Researcher: The target is a TPR-like protein from Agaricomycotina.

Target sequence: MEALLTLEEGTRKLEEGDVEGARVLYQRSVDVKRNASNLFNLGVTKYHAKDFDGAIENWKESIELQPDSPDAHTNLASAYIMNPVPKPQLALQHLRIAVQLSPQDPEIAFNLAAVLEACGQLEESLKYYTLSKENGVERAAVHIRNVSAKILGERAKTQAASDGTHKDNNQ

Starting minibinder: MSKEELARFLFEKFRERFRSSGDKSERSFHFELFKALFPEFSDLSEEEFIAAVFTDNPPSDLLYAFALFYMLFKQPRI

Co-folded model of the target and the binder:
């Protein structure tokens, strides 16, 4: 009961732009009842307050308590992407989980595709841009065309380099 | 707040985070992600990308793209 009232007040403060007030109230909610929802919300306030490591720790614990939250995985991935020392492989791990949990969410699929493209994983990137477009992100059509062209260009380079050997089949 | 004022605010938030990055390889990932998100800038060099982040008045199309980049990855889900 007290934790629910504190959580609701903390959310209102965040909507009003009082990030530190929201953080204090969400911290109190966690102290009363340490559950996935309270940890998730505390992480959001820490992220807004630029305590990115604190947000990551809160979202990791939230996922331990409730591993089936696509929003927690998505937020954690964003923190890994936008970290001063980015961790794109950890971000991909969580974005893949998020898209499996919420395959109809076109923005999760779009973000996964963009990170895959930036990491050079073009075939998998194309798959998720296509899913994003199928789920309503029309701008993904441009990305599908561009990634498809990159794939064809890479295939042309690989074909020219691989003439006379079969070891290229291991890719 | 006007659309331009909002975009400027978001751009400043993006570059505050980007400027705190100390390693050139870390900036290269953000540059590649930026080009993935905004293919209209596919011809942008990494040097031009970095220079635009450190200038006060980047071209307005770049400023809006930086603002959108920040929104996509710095606005946590609730």
């Amino acid at each position: 009961m007290e934790a629910l009232l504190t959580l609701e007040e903390g959310t209102r403060k965040l909507e009003e732009g009082d990030v530190e007030g929201a953080r204090v109230l969400y911290q109190r909610s966690v102290d009363v009842k340490r559950n996935a929802s309270n940890l998730f919300n505390l992480g959001v306030t820490k992220y807004h307050a630029k305590d990115f490591d604190g947000a990551i720790e809160n979202w990791k614990e939230s996922i331990e308590l409730q591993p089936d939250s696509p929003d927690a995985h998505t937020n954690l991935a964003s923190a890994y992407i936008m970290n001063p020392v980015p961790k794109p492989q950890l971000a991909l791990q969580h974005l893949r989980i998020a898209v499996q949990l919420s395959p109809q969410d076109p923005e999760i699929a779009f973000n996964l595709a963009a990170v895959l493209e930036a990491c050079g994983q073009l075939e998998e990137s194309l798959k998720y841009y296509t899913l994003s477009k199928e789920n309503g992100v029309e701008r993904a059509a441009v990305h599908i065309r561009n990634v498809s062209a990159k794939i064809l260009g890479e295939r042309a380079k690989t074909q020219a380099a691989s003439d006379g050997t079969h070891k290229d089949n291991n890719q | 707040m006007s659309k331009e004022e909002l975009a400027r605010f978001l751009f400043e938030k993006f570059r505050e985070r980007f400027r705190s990055s100390g390693d050139k390889s870390e900036r290269s990932f953000h540059f590649e992600l930026f080009k993935a998100l905004f293919p209209e800038f596919s011809d942008l060099s990494e040097e031009e990308f970095i220079a635009a982040v450190f200038t006060d008045n980047p071209p307005s199309d770049l400023l809006y793209a930086f603002a959108l980049f920040y929104m996509l990855f710095k606005q946590p889900r609730i």

Modeller: All structures and changes in binding here come from computation, with none measured.

Researcher: Binder Lys13, in helix 1, has no steady target contact. Suppose K13I were present. Would predicted binding be poorer?

Modeller: No, about as good as before. Ile13 only grazes target Lys50, probably too little to matter. The starting design remains the reference.

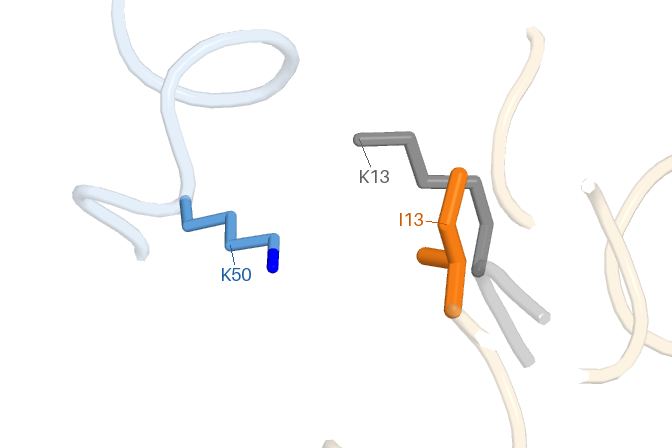
K13I beside target Lys50, with the old side chain gray, the new one orange and target residues blue. Each close-up shows one of several predicted models, with close polar atoms joined by dashes; the text follows the consensus of the predictions, so the two can differ.

Researcher: Binder Phe29, in helix 2, lies against target Ile81, Pro86, Pro88, Val115 and Ala118. What's the predicted effect of F29M?

Modeller: Negative, and strongly so. No reliable pose emerges. Methionine is hydrophobic too, but its flexible chain may fill this nonpolar pocket less well than a flat ring.

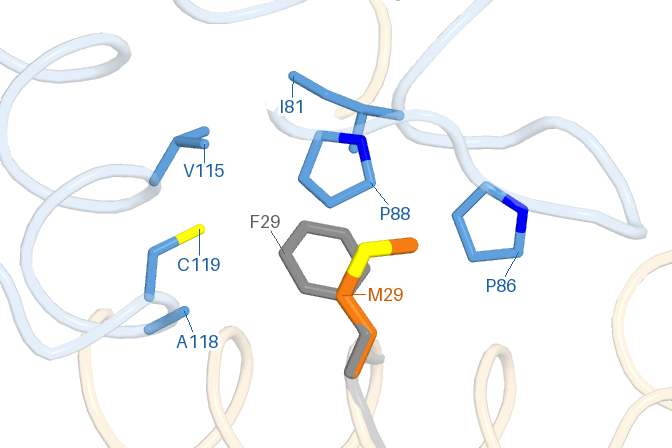
F29M overlaid on the reference pose, with target Ile81, Pro86, Pro88, Val115 and Ala118.

Researcher: Is modelled binding enhanced by F29V, in that same pocket?

Modeller: No, greatly diminished, again with an uncertain pose. Valine is probably too short to span the space phenylalanine occupies.

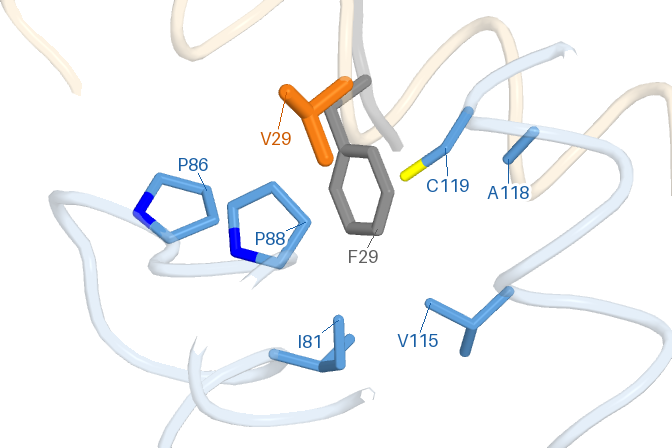
F29V among target Ile81, Pro86, Pro88, Val115 and Ala118.

Researcher: Suppose that phenylalanine became tryptophan, F29W. Would we expect a poorer binder?

Modeller: Yes, a poorer one, though the drop is smaller. With no trustworthy pose, I can only infer that an aromatic ring helps but this one fits badly. Phe29 stays.

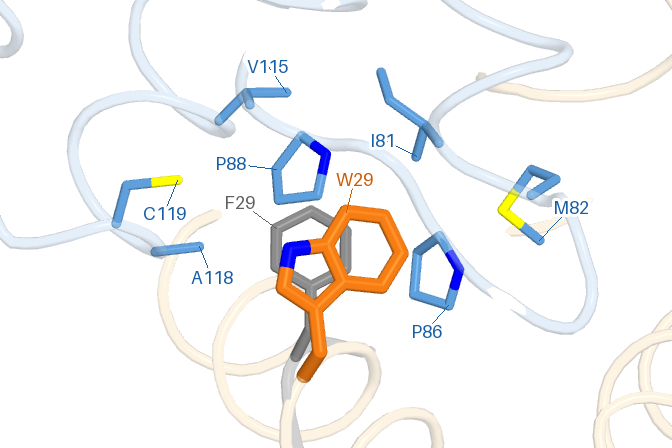
F29W overlaid on the reference pose, with target Ile81, Met82, Pro86, Pro88 and Val115.

Researcher: Binder Arg17, in helix 1, rests on target Phe52 and Met82. What does R17Y do to predicted binding?

Modeller: The effect is neutral. Tyr17 keeps both contacts and hydrogen-bonds to the backbone of target Met82. It seems to replace arginine's packing without improving on it, so the reference stands.

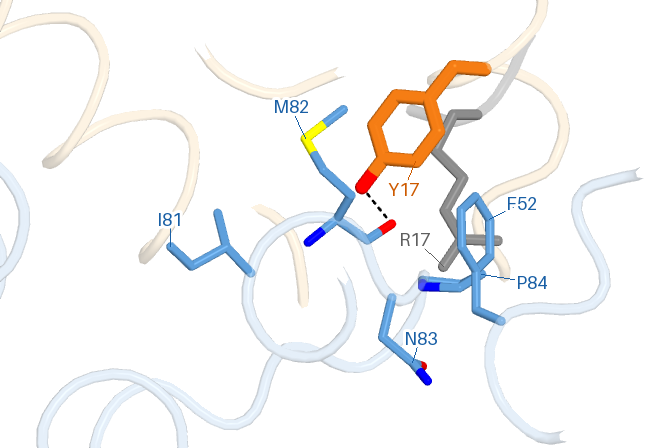
R17Y near target Phe52, Met82 and Pro84.

Researcher: Binder Glu26, in helix 2, touches Val85 and Pro86 in a target loop. Is predicted binding enhanced by E26S?

Modeller: Yes, enhanced. Ser26 touches only Pro86, and binder Ser21 stops packing against target Pro84. A small, uncharged side chain may sit more comfortably beside this nonpolar loop. This becomes the reference.

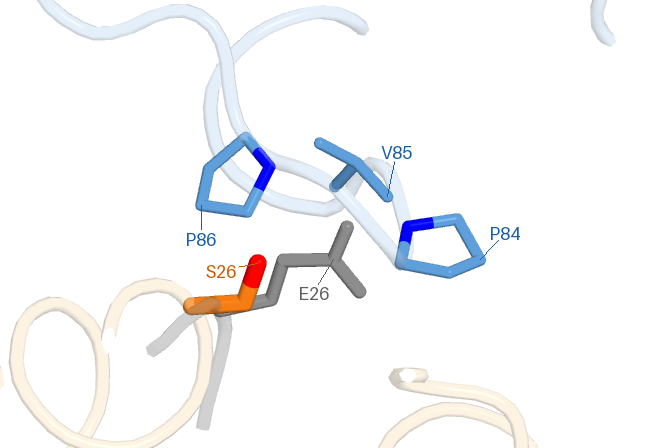
E26S beside target Pro84, Val85 and Pro86.

Researcher: Binder Pro76, in the tail after helix 4, contacts target Val44, Tyr47, His48 and Trp59. Suppose P76T were added. Would modelled binding suffer?

Modeller: No, it improves, and the reference now carries E26S+P76T. Thr76 has no lasting target contact, and binder Arg77 leaves target Thr74, so contacts don't explain the gain. Removing proline's backbone constraint might let the tail settle differently.

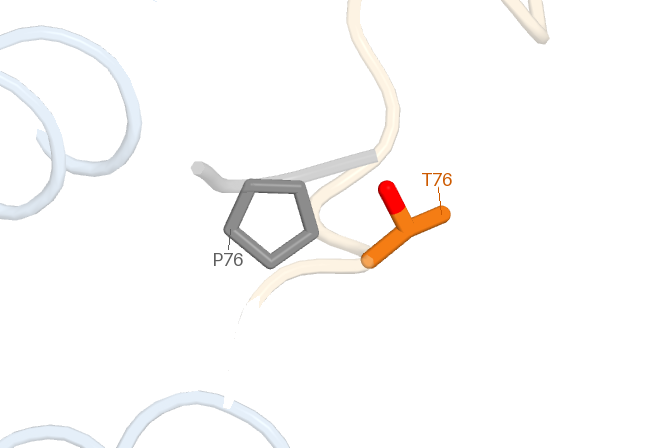
P76T with the old binder overlaid on the new pose and no target residue near enough to draw.

Researcher: Binder Ser21, in the loop after helix 1, currently has no steady target contact. What's the predicted effect of S21V?

Modeller: Negative. Val21 meets target Pro84, and binder Arg77 gains contacts, including a salt bridge to target Glu107. But binder Glu16 loses its salt bridge to target Lys50, binder His30 its hydrogen bond to target Ile81's backbone, and binder Phe73 its contact with target Asn111. Valine may shift the loop and its neighbours. Ser21 stays.

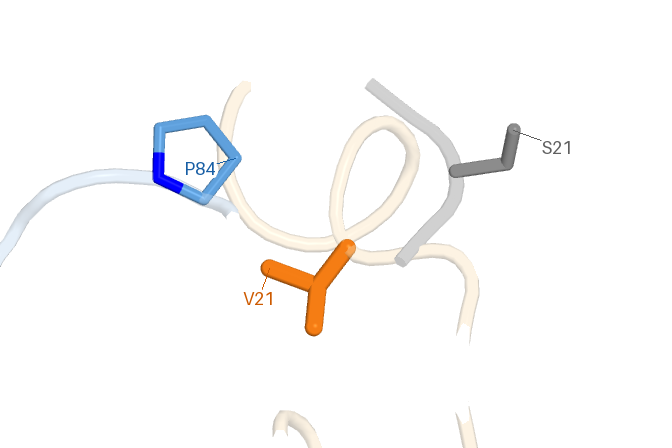
S21V next to target Pro84.

Researcher: Binder Phe73, in helix 4, packs against target Ile81, Met82, Asn111 and Val115, with a backbone hydrogen bond to target Ser78. Does F73W enhance computed binding?

Modeller: No, it diminishes it. Trp73 keeps that packing and rests on Ser78, while its backbone bonds to target Tyr47 instead. Binder Lys74 also reaches target His48. The contacts offer no clear reason for the decline, and the reference is unchanged.

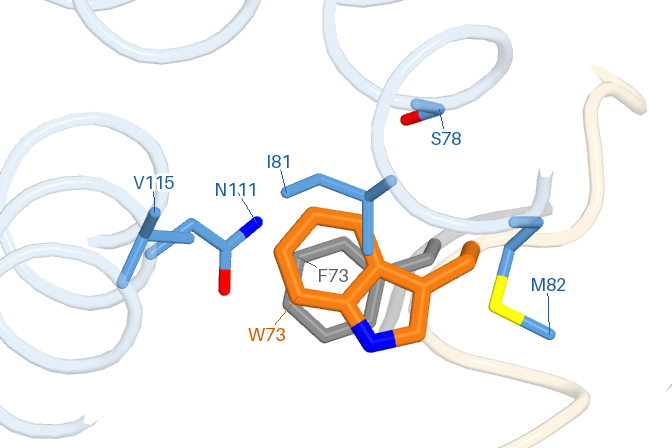
F73W among target Ser78, Ile81, Met82, Asn111 and Val115.

Researcher: Binder Arg17 now lies against target Tyr47, Phe52 and Met82, hydrogen-bonding to Tyr47 and the Met82 backbone. Suppose R17I were present. Would predicted binding be poorer?

Modeller: No, better. Ile17 gives up those bonds but packs against target Phe52, Met82, Asn83 and Pro84. A compact, branched hydrophobe probably fits this largely nonpolar patch better than arginine or tyrosine. R17I joins the reference.

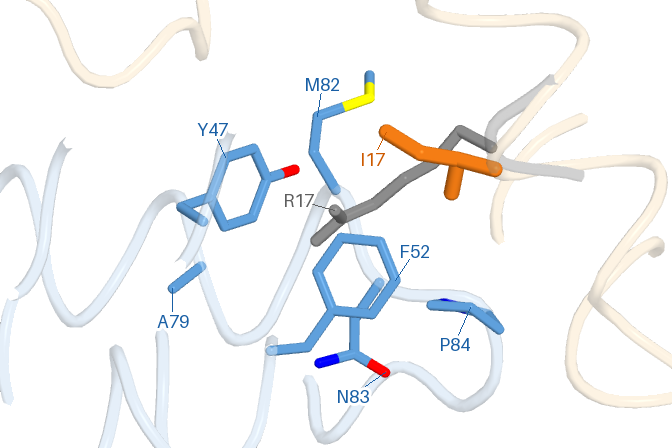
R17I with target Tyr47, Phe52, Met82, Asn83 and Pro84.

Researcher: In this reference, binder Phe73 touches target Ser78, Ile81, Met82, Asn111 and Val115. What's the predicted effect of F73W here?

Modeller: Neutral. Trp73 retains those neighbours and adds a backbone hydrogen bond to target Tyr47. Binder Arg77 gains contacts, but binder Phe14 and Phe69 leave target Met82, and binder Ile17 leaves target Asn83. These shifts may cancel out. Phe73 stays, as the larger ring helps in neither background.

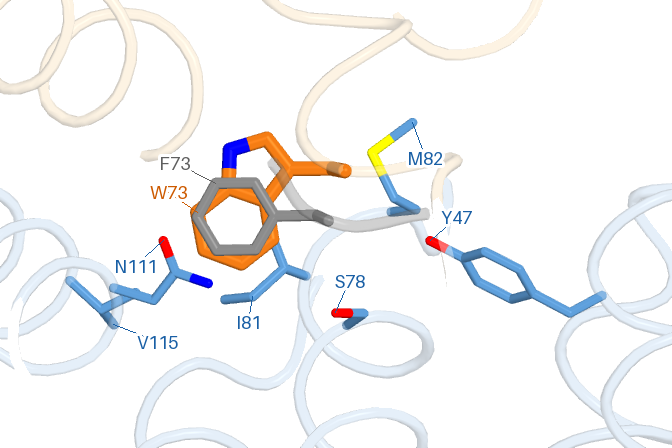
F73W with target Tyr47, Ser78, Ile81, Met82, Asn111 and Val115.

Researcher: Binder Ser21 now hydrogen-bonds to the backbone of target Pro84. Is modelled binding enhanced by S21V in this setting?

Modeller: No, diminished. Val21 touches Pro84 but has no hydroxyl for that bond. Although binder Arg77 gains contacts, binder Ile17 loses target Asn83 and Pro84, and binder Phe14 loses target Met82. Again, valine seems to unsettle nearby interactions, so serine remains.

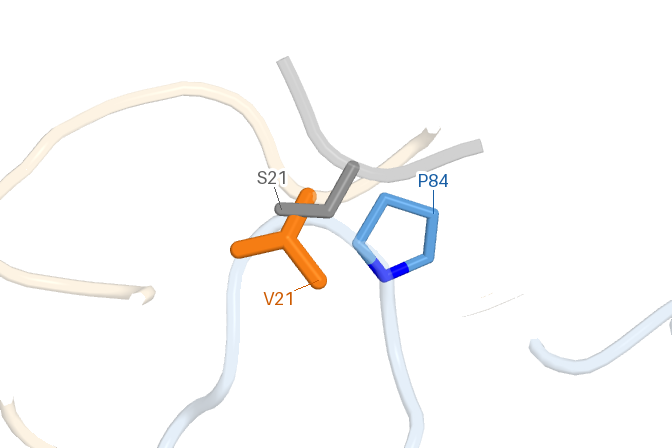
S21V alongside target Pro84.

Researcher: Binder Ser26 rests on target Pro86. Suppose S26L were present. Would we expect poorer binding?

Modeller: Yes, poorer. Leu26 reaches target Val85 as well, as glutamate did, while the salt bridge from binder Glu16 to target Lys50 disappears, along with binder Ile17's contact with target Asn83. Since serine beats both larger residues, size probably matters more here than charge. Ser26 is kept.

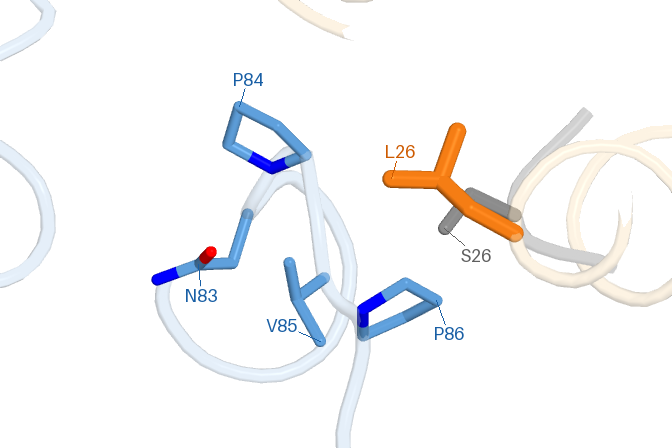
S26L beside target Asn83, Pro84, Val85 and Pro86.

Researcher: Binder Phe29 still sits among target Ile81, Pro86, Pro88, Val115 and Ala118. What's the predicted effect of F29V on this reference?

Modeller: Strongly negative. Val29 reaches only the prolines, and binder Phe14 leaves target Met82. New contacts at binder Arg77 apparently cannot make up for an underfilled pocket. The reference holds.

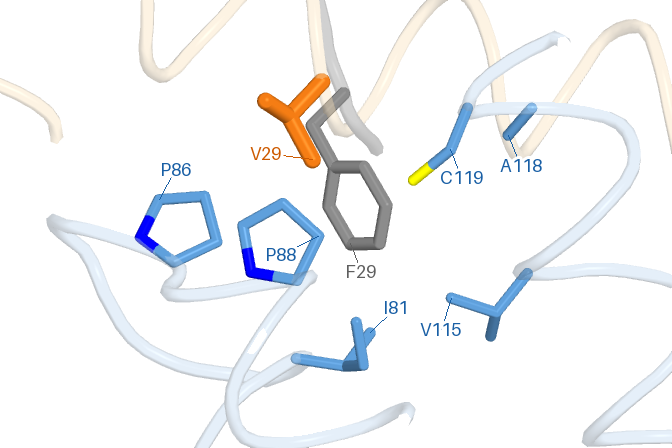
F29V with target Ile81, Pro86, Pro88, Val115 and Ala118.

Researcher: Binder Leu72, in helix 4, just brushes target Asn111. Is predicted binding enhanced by L72Q?

Modeller: Yes, enhanced. Gln72 hydrogen-bonds to target Glu107 and Asn111, and also packs against Asn111 and bonds to it through its backbone. An amide can both donate and accept hydrogen bonds, which likely suits this polar patch better than leucine. L72Q is carried forward.

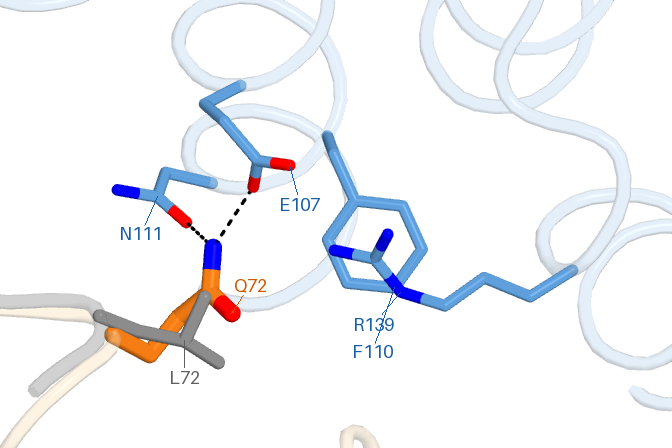
L72Q near target Glu107, Phe110, Asn111 and Arg139.

Researcher: Which design comes out best overall?

Modeller: The one with R17I+E26S+L72Q+P76T. It is predicted to bind far better than the start, with a confidently modelled interface.

Final sequence: MSKEELARFLFEKFREIFRSSGDKSSRSFHFELFKALFPEFSDLSEEEFIAAVFTDNPPSDLLYAFALFYMQFKQTRI

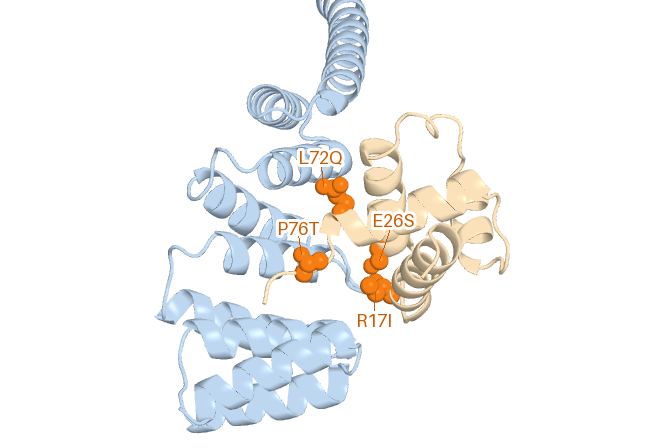
The final complex, with the target pale blue, the binder pale orange and side chains that differ from the start as orange spheres.

Researcher: What does this target want from a binder?

Modeller: The predictions favor a hydrophobic centre with well-matched shapes. Binder Phe29 fills the pocket between target Ile81, Pro86, Pro88, Val115 and Ala118, with binder Leu33 and Leu37 covering target Ala114 nearby. Binder Phe73 and a compact hydrophobe, Ile17, both pack against target Met82.

Around that centre, they favor serine at binder positions 21 and 26, glutamine at 72 facing target Glu107 and Asn111, and threonine over proline at 76. The model also has salt bridges from binder Glu16 to target Lys50 and from binder Arg77 to target Asp71, though no substitution tests them directly.

They argue against methionine, valine or tryptophan at binder position 29, valine at 21 and bulk at 26, and show no benefit from tryptophan at 73. Extra contact alone is a poor guide, especially beside the target loop from Pro84 to Pro86, where added packing can come with losses elsewhere.